User: The target is pantothenate synthetase: MRTLATIALDTAAANAAIKSGELTKVMSATLESLKPEAAYFGVRDGRRTAYIIFDMKSPAEMPPFFEPMFHVLEASVELQPVMNADDLRAGLEAYGHG
The starting nanobody, numbered sequentially along its chain: EVQLVESGGGLVQPGGSLRLSCAASGRTFTVVVMGWYRQAPGKGRELVAGIFSGWGDTGYADSVKGRFTISRDNAKNTLYLQMNSLRPEDTAVYYCAFSVILRDSPGGRGGTYWGQGTLVTVSS

The two are predicted to dock like this:
Amino acid sequence: MRTLATIALDTAAANAAIKSGELTKVMSATLESLKPEAAYFGVRDGRRTAYIIFDMKSPAEMPPFFEPMFHVLEASVELQPVMNADDLRAGLEAYGHG
Amino acid sequence: EVQLVESGGGLVQPGGSLRLSCAASGRTFTVVVMGWYRQAPGKGRELVAGIFSGWGDTGYADSVKGRFTISRDNAKNTLYLQMNSLRPEDTAVYYCAFSVILRDSPGGRGGTYWGQGTLVTVSS
Repeated sequence: MRTLATIALDTAAANAAIKSGELTKVMSATLESLKPEAAYFGVRDGRRTAYIIFDMKSPAEMPPFFEPMFHVLEASVELQPVMNADDLRAGLEAYGHG
Repeated sequence: EVQLVESGGGLVQPGGSLRLSCAASGRTFTVVVMGWYRQAPGKGRELVAGIFSGWGDTGYADSVKGRFTISRDNAKNTLYLQMNSLRPEDTAVYYCAFSVILRDSPGGRGGTYWGQGTLVTVSS
């Protein structure tokens, strides 16, 4: 299921993790684990925010992903299903035939 | 595959300097994180220095701060580690790693790729 993770980092924790290299380790592990289709980085509501799109195959993938975000980055993590244009077209076609 | 090739390792006396290079080639990618890691005999692999492309920041392990400098050449997809004031405890195999999103696949795909390692020996 295509999922958008919105990850807002605590400013103090992120400053420390950047300087120590812990952010490097967390992000490398995340990319290896989730193999995301896209990752974007910006600022939202005054916090460094990552937007990661990946295929969540099981809810059991959630704790290995978000626990490092909580412990190392004191992050706020939101997960939501999303559609690309192909997903939307397929869903609307199914609705129309249903 | 993304291929990473390290170079610049060797034997150096305490107090000396070395510059490691890591060249990336192969598939088309957007880099998210780059790092240098090291593994001493009988020990686990540890992070030495990293660059996070998202916010452009660099980070260093406490053991190397002030002595090592990580840098990159974006045009060449090359990562560097300048190692100054080398100590015997810096002796290890040094690995580069790129965490990327591949752009030559529909929908992209994240992953981390590792080099083969280059040996650095600091000894009298």
All structures and effects here come from computational predictions assessed at the binding interface, not from measurements.

In the first round, are the binder changes W55N, D57Y and G110W bad news for binding?

Reply: Yes, predicted binding suffers badly, and no reliable pose emerges. In the starting design, our template, Trp55 in CDR2 nestles among target Leu9, Leu23, Phe41, Arg48 and Thr49 and hydrogen-bonds to Gly42's backbone. Asparagine probably cannot fill that space, though the other changes may share the blame.

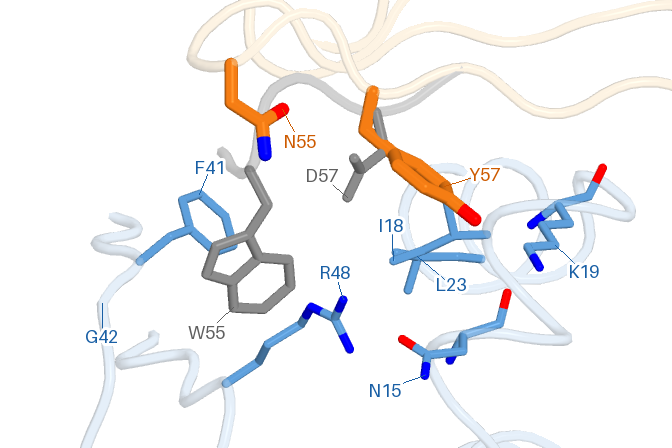
W55N and D57Y overlaid on the earlier pose near target Ile18, Leu23 and Phe41, with old side chains gray, new ones orange and target residues blue. These views use one predicted model apiece and draw its polar contacts as dashes; the text counts only contacts that most of the models share.

User: Would D57Y with G108E help or hurt the interaction?

Reply: Hurt, the predictions say. Tyr57 keeps Asp57's contact with target Ile18 and adds a hydrogen bond to target Arg48. But binder Trp55 leaves target Leu23, and the backbone bond to target Lys19 passes from binder Tyr60 to Lys65. In CDR3, Glu108 finds no lasting partner.

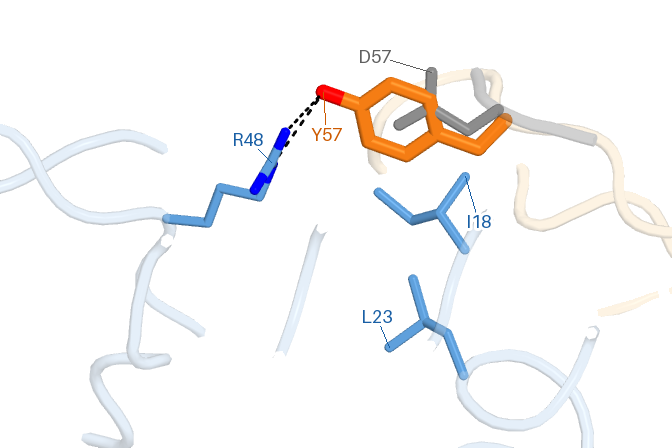
D57Y beside target Ile18, Leu23 and Arg48.

User: What do D57Y, R109K and T112N do to the strength of the complex?

Reply: Nothing notable is predicted, so the template stays. Tyr57 again reaches target Arg48, with the same losses at binder Trp55 and Tyr60. In CDR3, Lys109 only grazes target Lys35, perhaps easing the repulsion Arg109 faced, while Asn112 preserves threonine's hydrogen bonds to target Ser28 and Glu32.

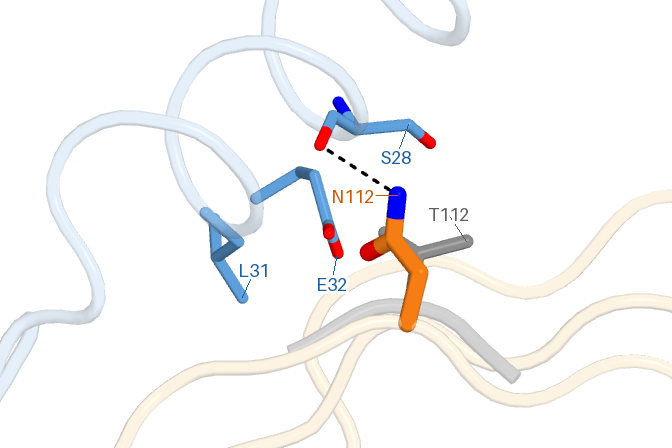
T112N beside target Ser28, Leu31 and Glu32.

User: Are V33Y and W55D bad news for binding?

Reply: Yes, predicted binding drops steeply, with no dependable pose. Val33 in CDR1 sits against target Thr24 and Met27, where tyrosine may be too big. Aspartate at 55 would put a charge into tryptophan's largely hydrophobic pocket. Either could be responsible.

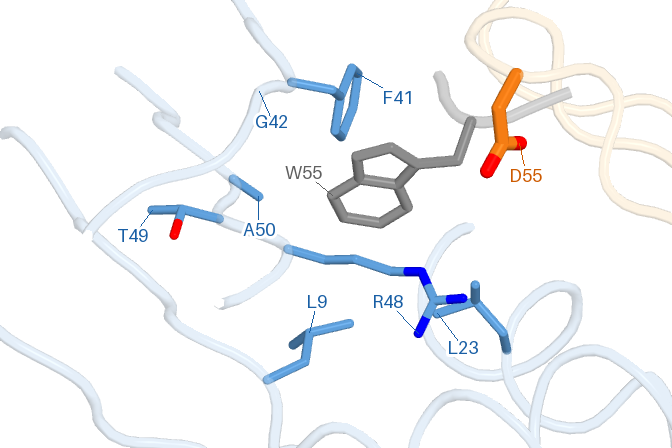
W55D overlaid on the earlier pose, among target Leu9, Leu23, Phe41 and Arg48.

User: Would G54W, G107H and G110Y help or hurt?

Reply: Hurt greatly, and the model settles on no convincing arrangement. Binder Gly54 and Gly107 only brush target Phe41 and Glu37, respectively, but Gly110 makes a backbone hydrogen bond with target Pro36. Replacing these glycines with rings may crowd the interface or forbid the bends the loops need.

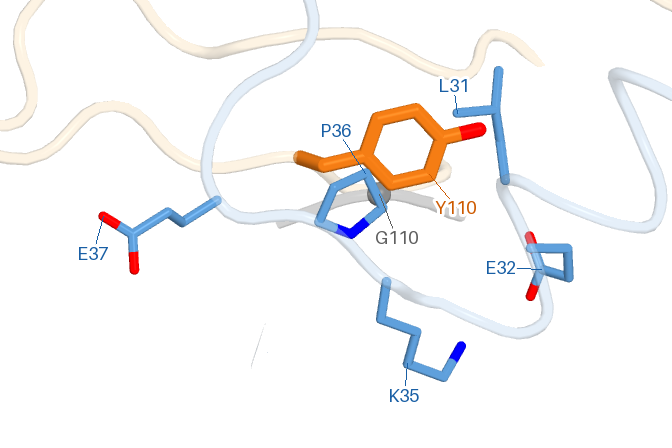
G110Y near target Glu32, Lys35 and Pro36.

User: What do D57A and T112N do to the complex's strength?

Reply: They strengthen it in the prediction, and this becomes the template. Ala57 still touches target Ile18, plausibly suiting that hydrophobic neighbor better than charged aspartate. Asn112 keeps the bond to target Ser28's backbone but loses Glu32, so the contacts alone don't explain the gain.

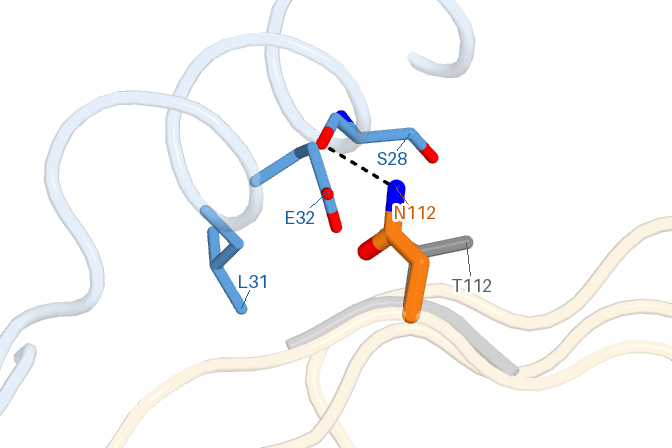
T112N with target Ser28, Leu31 and Glu32.

User: Are A57S and G111E bad news for binding?

Reply: No, the predicted news is neutral, and neither is kept. Ser57 meets target Ile18 as alanine does. Glu111 in CDR3 forms a salt bridge with target Lys35, which glycine cannot, and binder Gly108 gains a backbone bond to target Glu37. However, binder Ile101 slips off target Ala38, possibly offsetting those gains.

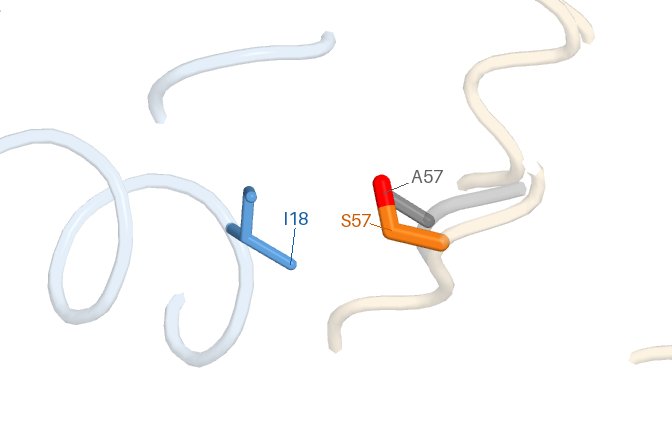
A57S beside target Ile18.

User: Would F52N, S53A and A57S help or hurt?

Reply: Help, by the predictions, and all three enter the template. Phe52 in CDR2 lies against target Leu23, Met27 and Phe41; Asn52 keeps Leu23 and hydrogen-bonds to target Thr24. Binder Trp55 also reaches target Ala50, perhaps settling better beside a smaller neighbor. Ser57 stays on target Ile18, and position 53 has no consistent contact either way. No change can be credited alone.

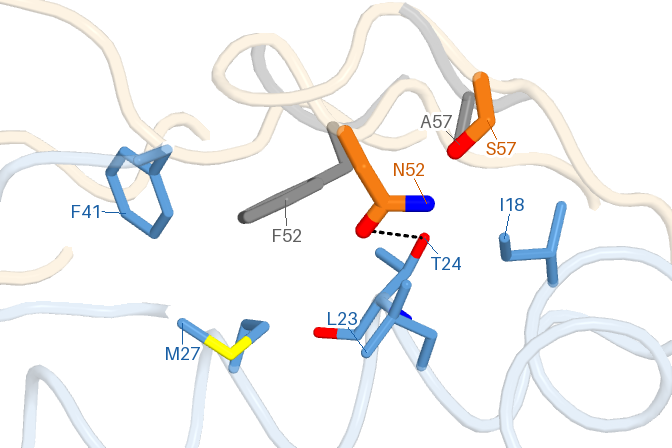
F52N and A57S among target Ile18, Leu23, Thr24, Met27 and Phe41.

User: What do F29V and T30R do to the strength of the complex?

Reply: They are expected to weaken it. Neither CDR1 position holds the target beforehand, and afterwards Arg30 merely skims target Ala39. Binder Asn112 loses a hydrogen bond to target Ser28. The effect may be indirect, with Phe29 supporting the loop's shape.

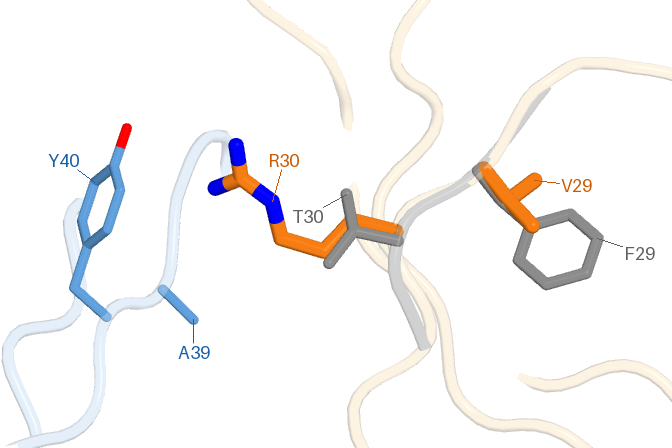
F29V and T30R near target Ala39 and Tyr40.

User: Are S99G and G111E bad news for binding?

Reply: No, good news: predicted binding rises, and both join the template. Glu111 rests against target Lys35 and forms a salt bridge with it. Gly99 gives up serine's hydrogen bond to target Ser28 and most of its contact with Leu31. Since G111E came out neutral alongside A57S, it may need the flexibility of Gly99 or the revised CDR2.

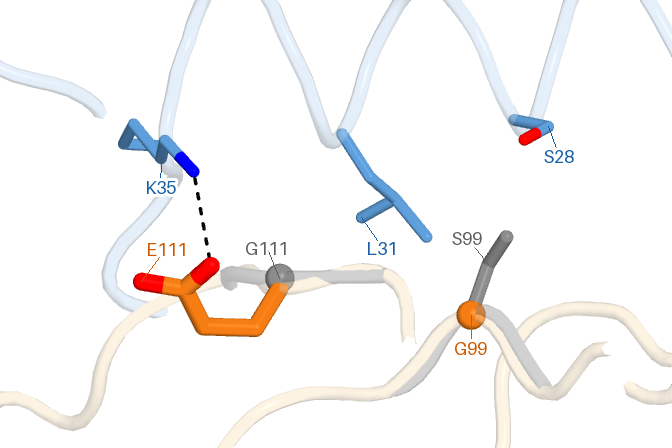
S99G and G111E with target Ser28, Leu31 and Lys35.

User: Would I51W, G54D and G108Q help or hurt?

Reply: Hurt substantially, according to the model. These positions hardly touch the target before or after. Yet binder Trp55 loses its bond to target Gly42 and its contacts with Thr49 and Ala50, suggesting that the nearby changes at 51 or 54 disturb how CDR2 presents it.

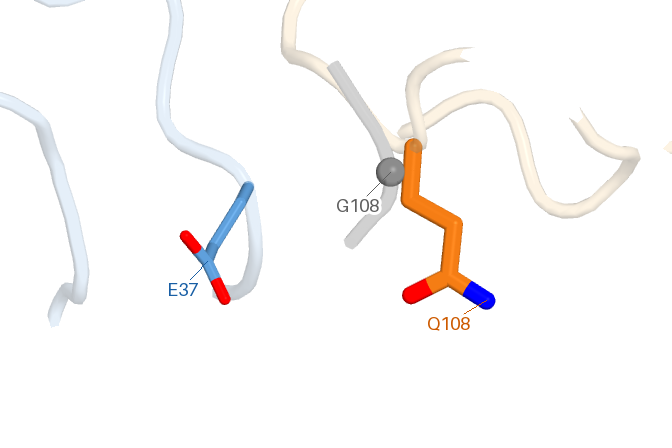
G108Q near target Glu37.

User: What do E111D and N112S do to the complex's strength?

Reply: They weaken it sharply in the prediction. Asp111 retains the salt bridge to target Lys35 but no longer lies against it. Ser112 still bonds to target Ser28, but lacks the hydrogen bond Asn112 makes to Glu32 in this template. Binder Leu47 and Ile101 also lose target Thr24 and Pro36, respectively. Side-chain length seems to matter here.

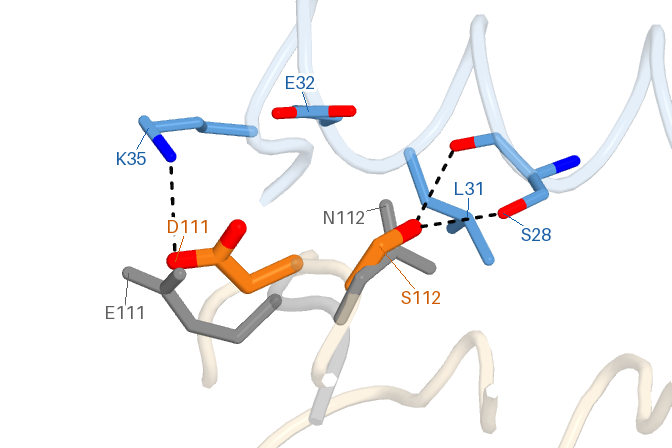
E111D and N112S with target Ser28, Leu31, Glu32 and Lys35.

User: Are N52D and I101L bad news for binding?

Reply: Yes, computed binding suffers. Asp52 trades asparagine's contact with target Leu23 for Met27, bringing a charge to a greasy patch. Leu101 covers target Pro36, Ala38 and Ala39 just as isoleucine does, so the aspartate is the likelier cause, though it isn't isolated.

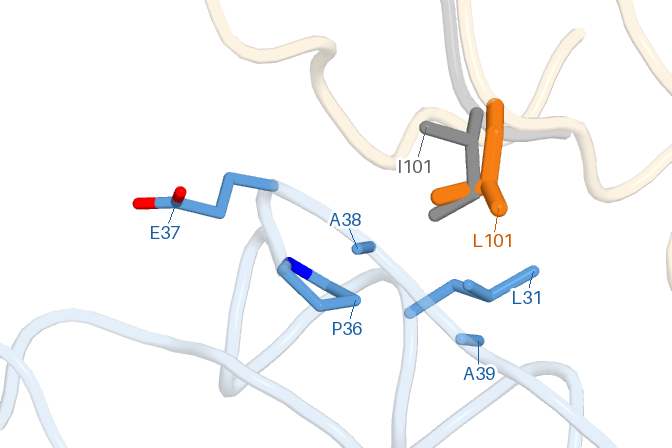
I101L against target Pro36, Ala38 and Ala39.

User: Would G59P and G107L help or hurt?

Reply: Hurt considerably, the model indicates. Pro59 gains contact with target Gly21, but neighboring binder Tyr60 loses its backbone bond to target Lys19, perhaps because proline constrains the chain. Framework Leu47 leaves target Lys25, and binder Asn52 shifts from target Leu23 to Thr24. Leu107 makes only glancing contact.

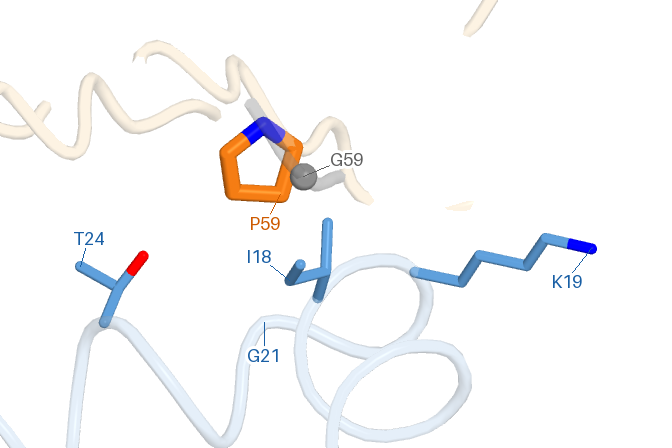
G59P near target Ile18, Lys19, Gly21 and Thr24.

User: What do G99Y and N112W do to the strength of the complex?

Reply: They weaken it severely in the prediction, leaving no trustworthy pose. Binder Gly99 lies near target Leu31, and Asn112 hydrogen-bonds to Ser28 and Glu32 on the same helix. Large aromatic rings probably find no room there, and tryptophan cannot readily copy asparagine's bonds.

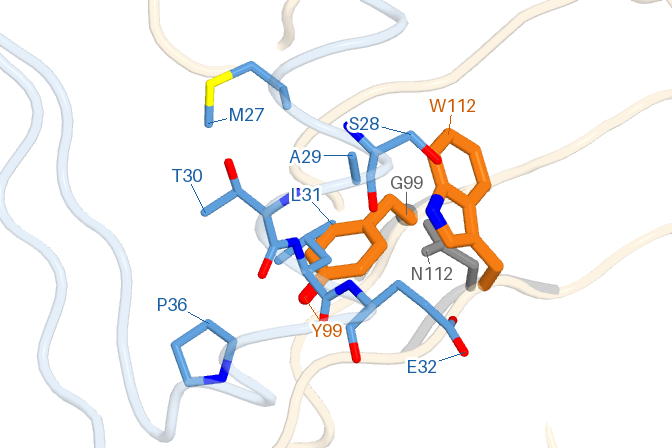
G99Y and N112W overlaid on the earlier pose, by target Ser28, Leu31 and Glu32.

User: Are G107T and R109K bad news for binding?

Reply: No, they are predicted to be about neutral, and the template stands. Thr107 leans on target Glu37, which glycine only grazes. Lys109 avoids arginine's close approach to the likewise positive target Lys35 but gains no firm partner. These positions appear fairly tolerant.

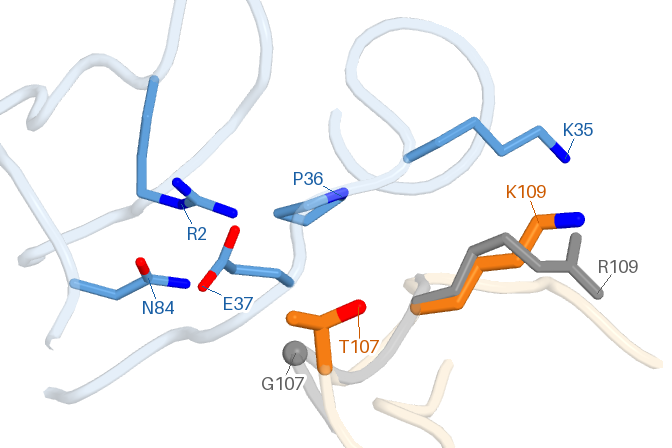
G107T and R109K near target Lys35, Pro36 and Glu37.

User: Would N52W, G108S and G110S help or hurt?

Reply: Hurt heavily, with no credible pose predicted. Tryptophan may overfill the space by target Leu23 that accepts asparagine or phenylalanine. Serine at 110 may upset the backbone bond to target Pro36, while 108 has little contact to lose. Every variant replacing binder Gly110 lacks a reliable pose, though always alongside other changes.

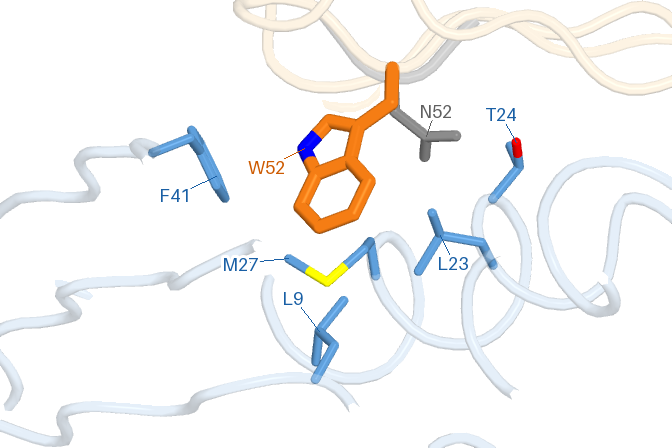
N52W among target Leu23, Thr24, Met27 and Phe41.

User: What do N52D, S57D and G108D do to the complex's strength?

Reply: The predicted complex is much weaker. Asp52 loosens from target Leu23, Asp57 loses target Ile18, and binder Trp55 gives up both target Leu23 and its bond to Gly42. Aspartates on either side of the tryptophan probably suit this hydrophobic region poorly. Asp108 hovers near target Glu37, another negative charge.

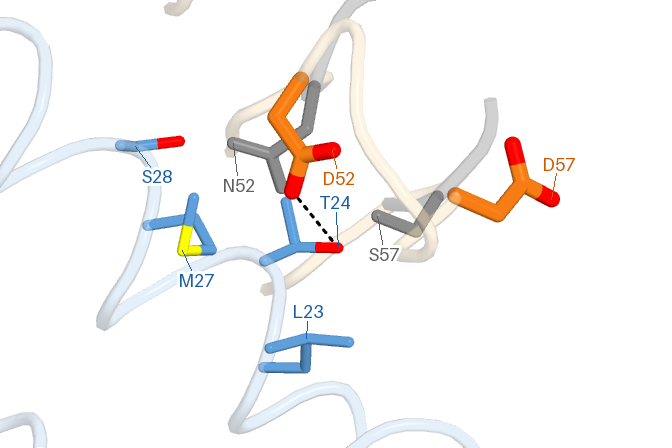
N52D and S57D near target Leu23, Thr24 and Met27, with the old binder overlaid on the new pose.

User: Which design comes out best, and what does this target want from a binder?

Reply: The template from the tenth round, carrying F52N, S53A, D57S, S99G, G111E and T112N. It has a confidently modelled interface and is predicted to bind far better than the start: EVQLVESGGGLVQPGGSLRLSCAASGRTFTVVVMGWYRQAPGKGRELVAGINAGWGSTGYADSVKGRFTISRDNAKNTLYLQMNSLRPEDTAVYYCAFGVILRDSPGGRGENYWGQGTLVTVSS

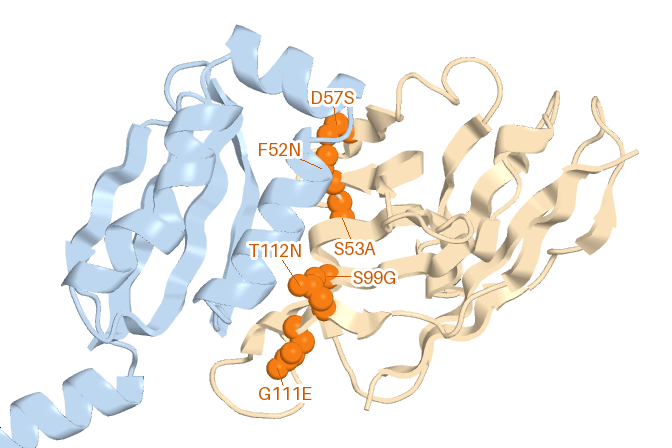
The final complex, with the target pale blue, the binder pale orange and side chains that differ from the start as orange spheres.

The predictions favor tryptophan at binder position 55, filling the pocket around target Leu9, Leu23 and Phe41, with compact, uncharged neighbors: asparagine at 52 and serine or alanine at 57. The binder's hydrophobic Val32, Val33 and Leu47 cover the helix running from target Thr24 to Leu31, and its Ile101 covers target Pro36, Ala38 and Ala39.

On the polar side, they favor glutamate at 111 against target Lys35, asparagine at 112 for target Ser28 and Glu32, and glycine at 99. The backbone bonds from binder Tyr60 to target Lys19 and from binder Gly110 to target Pro36 look worth preserving.

They disfavor aspartate in the CDR2 stretch from 52 to 57, shortening 111 and 112 together, proline at 59, and bulky rings at 33, 54, 99, 110 or 112. Because the changes always come in groups, each single-position preference remains an inference.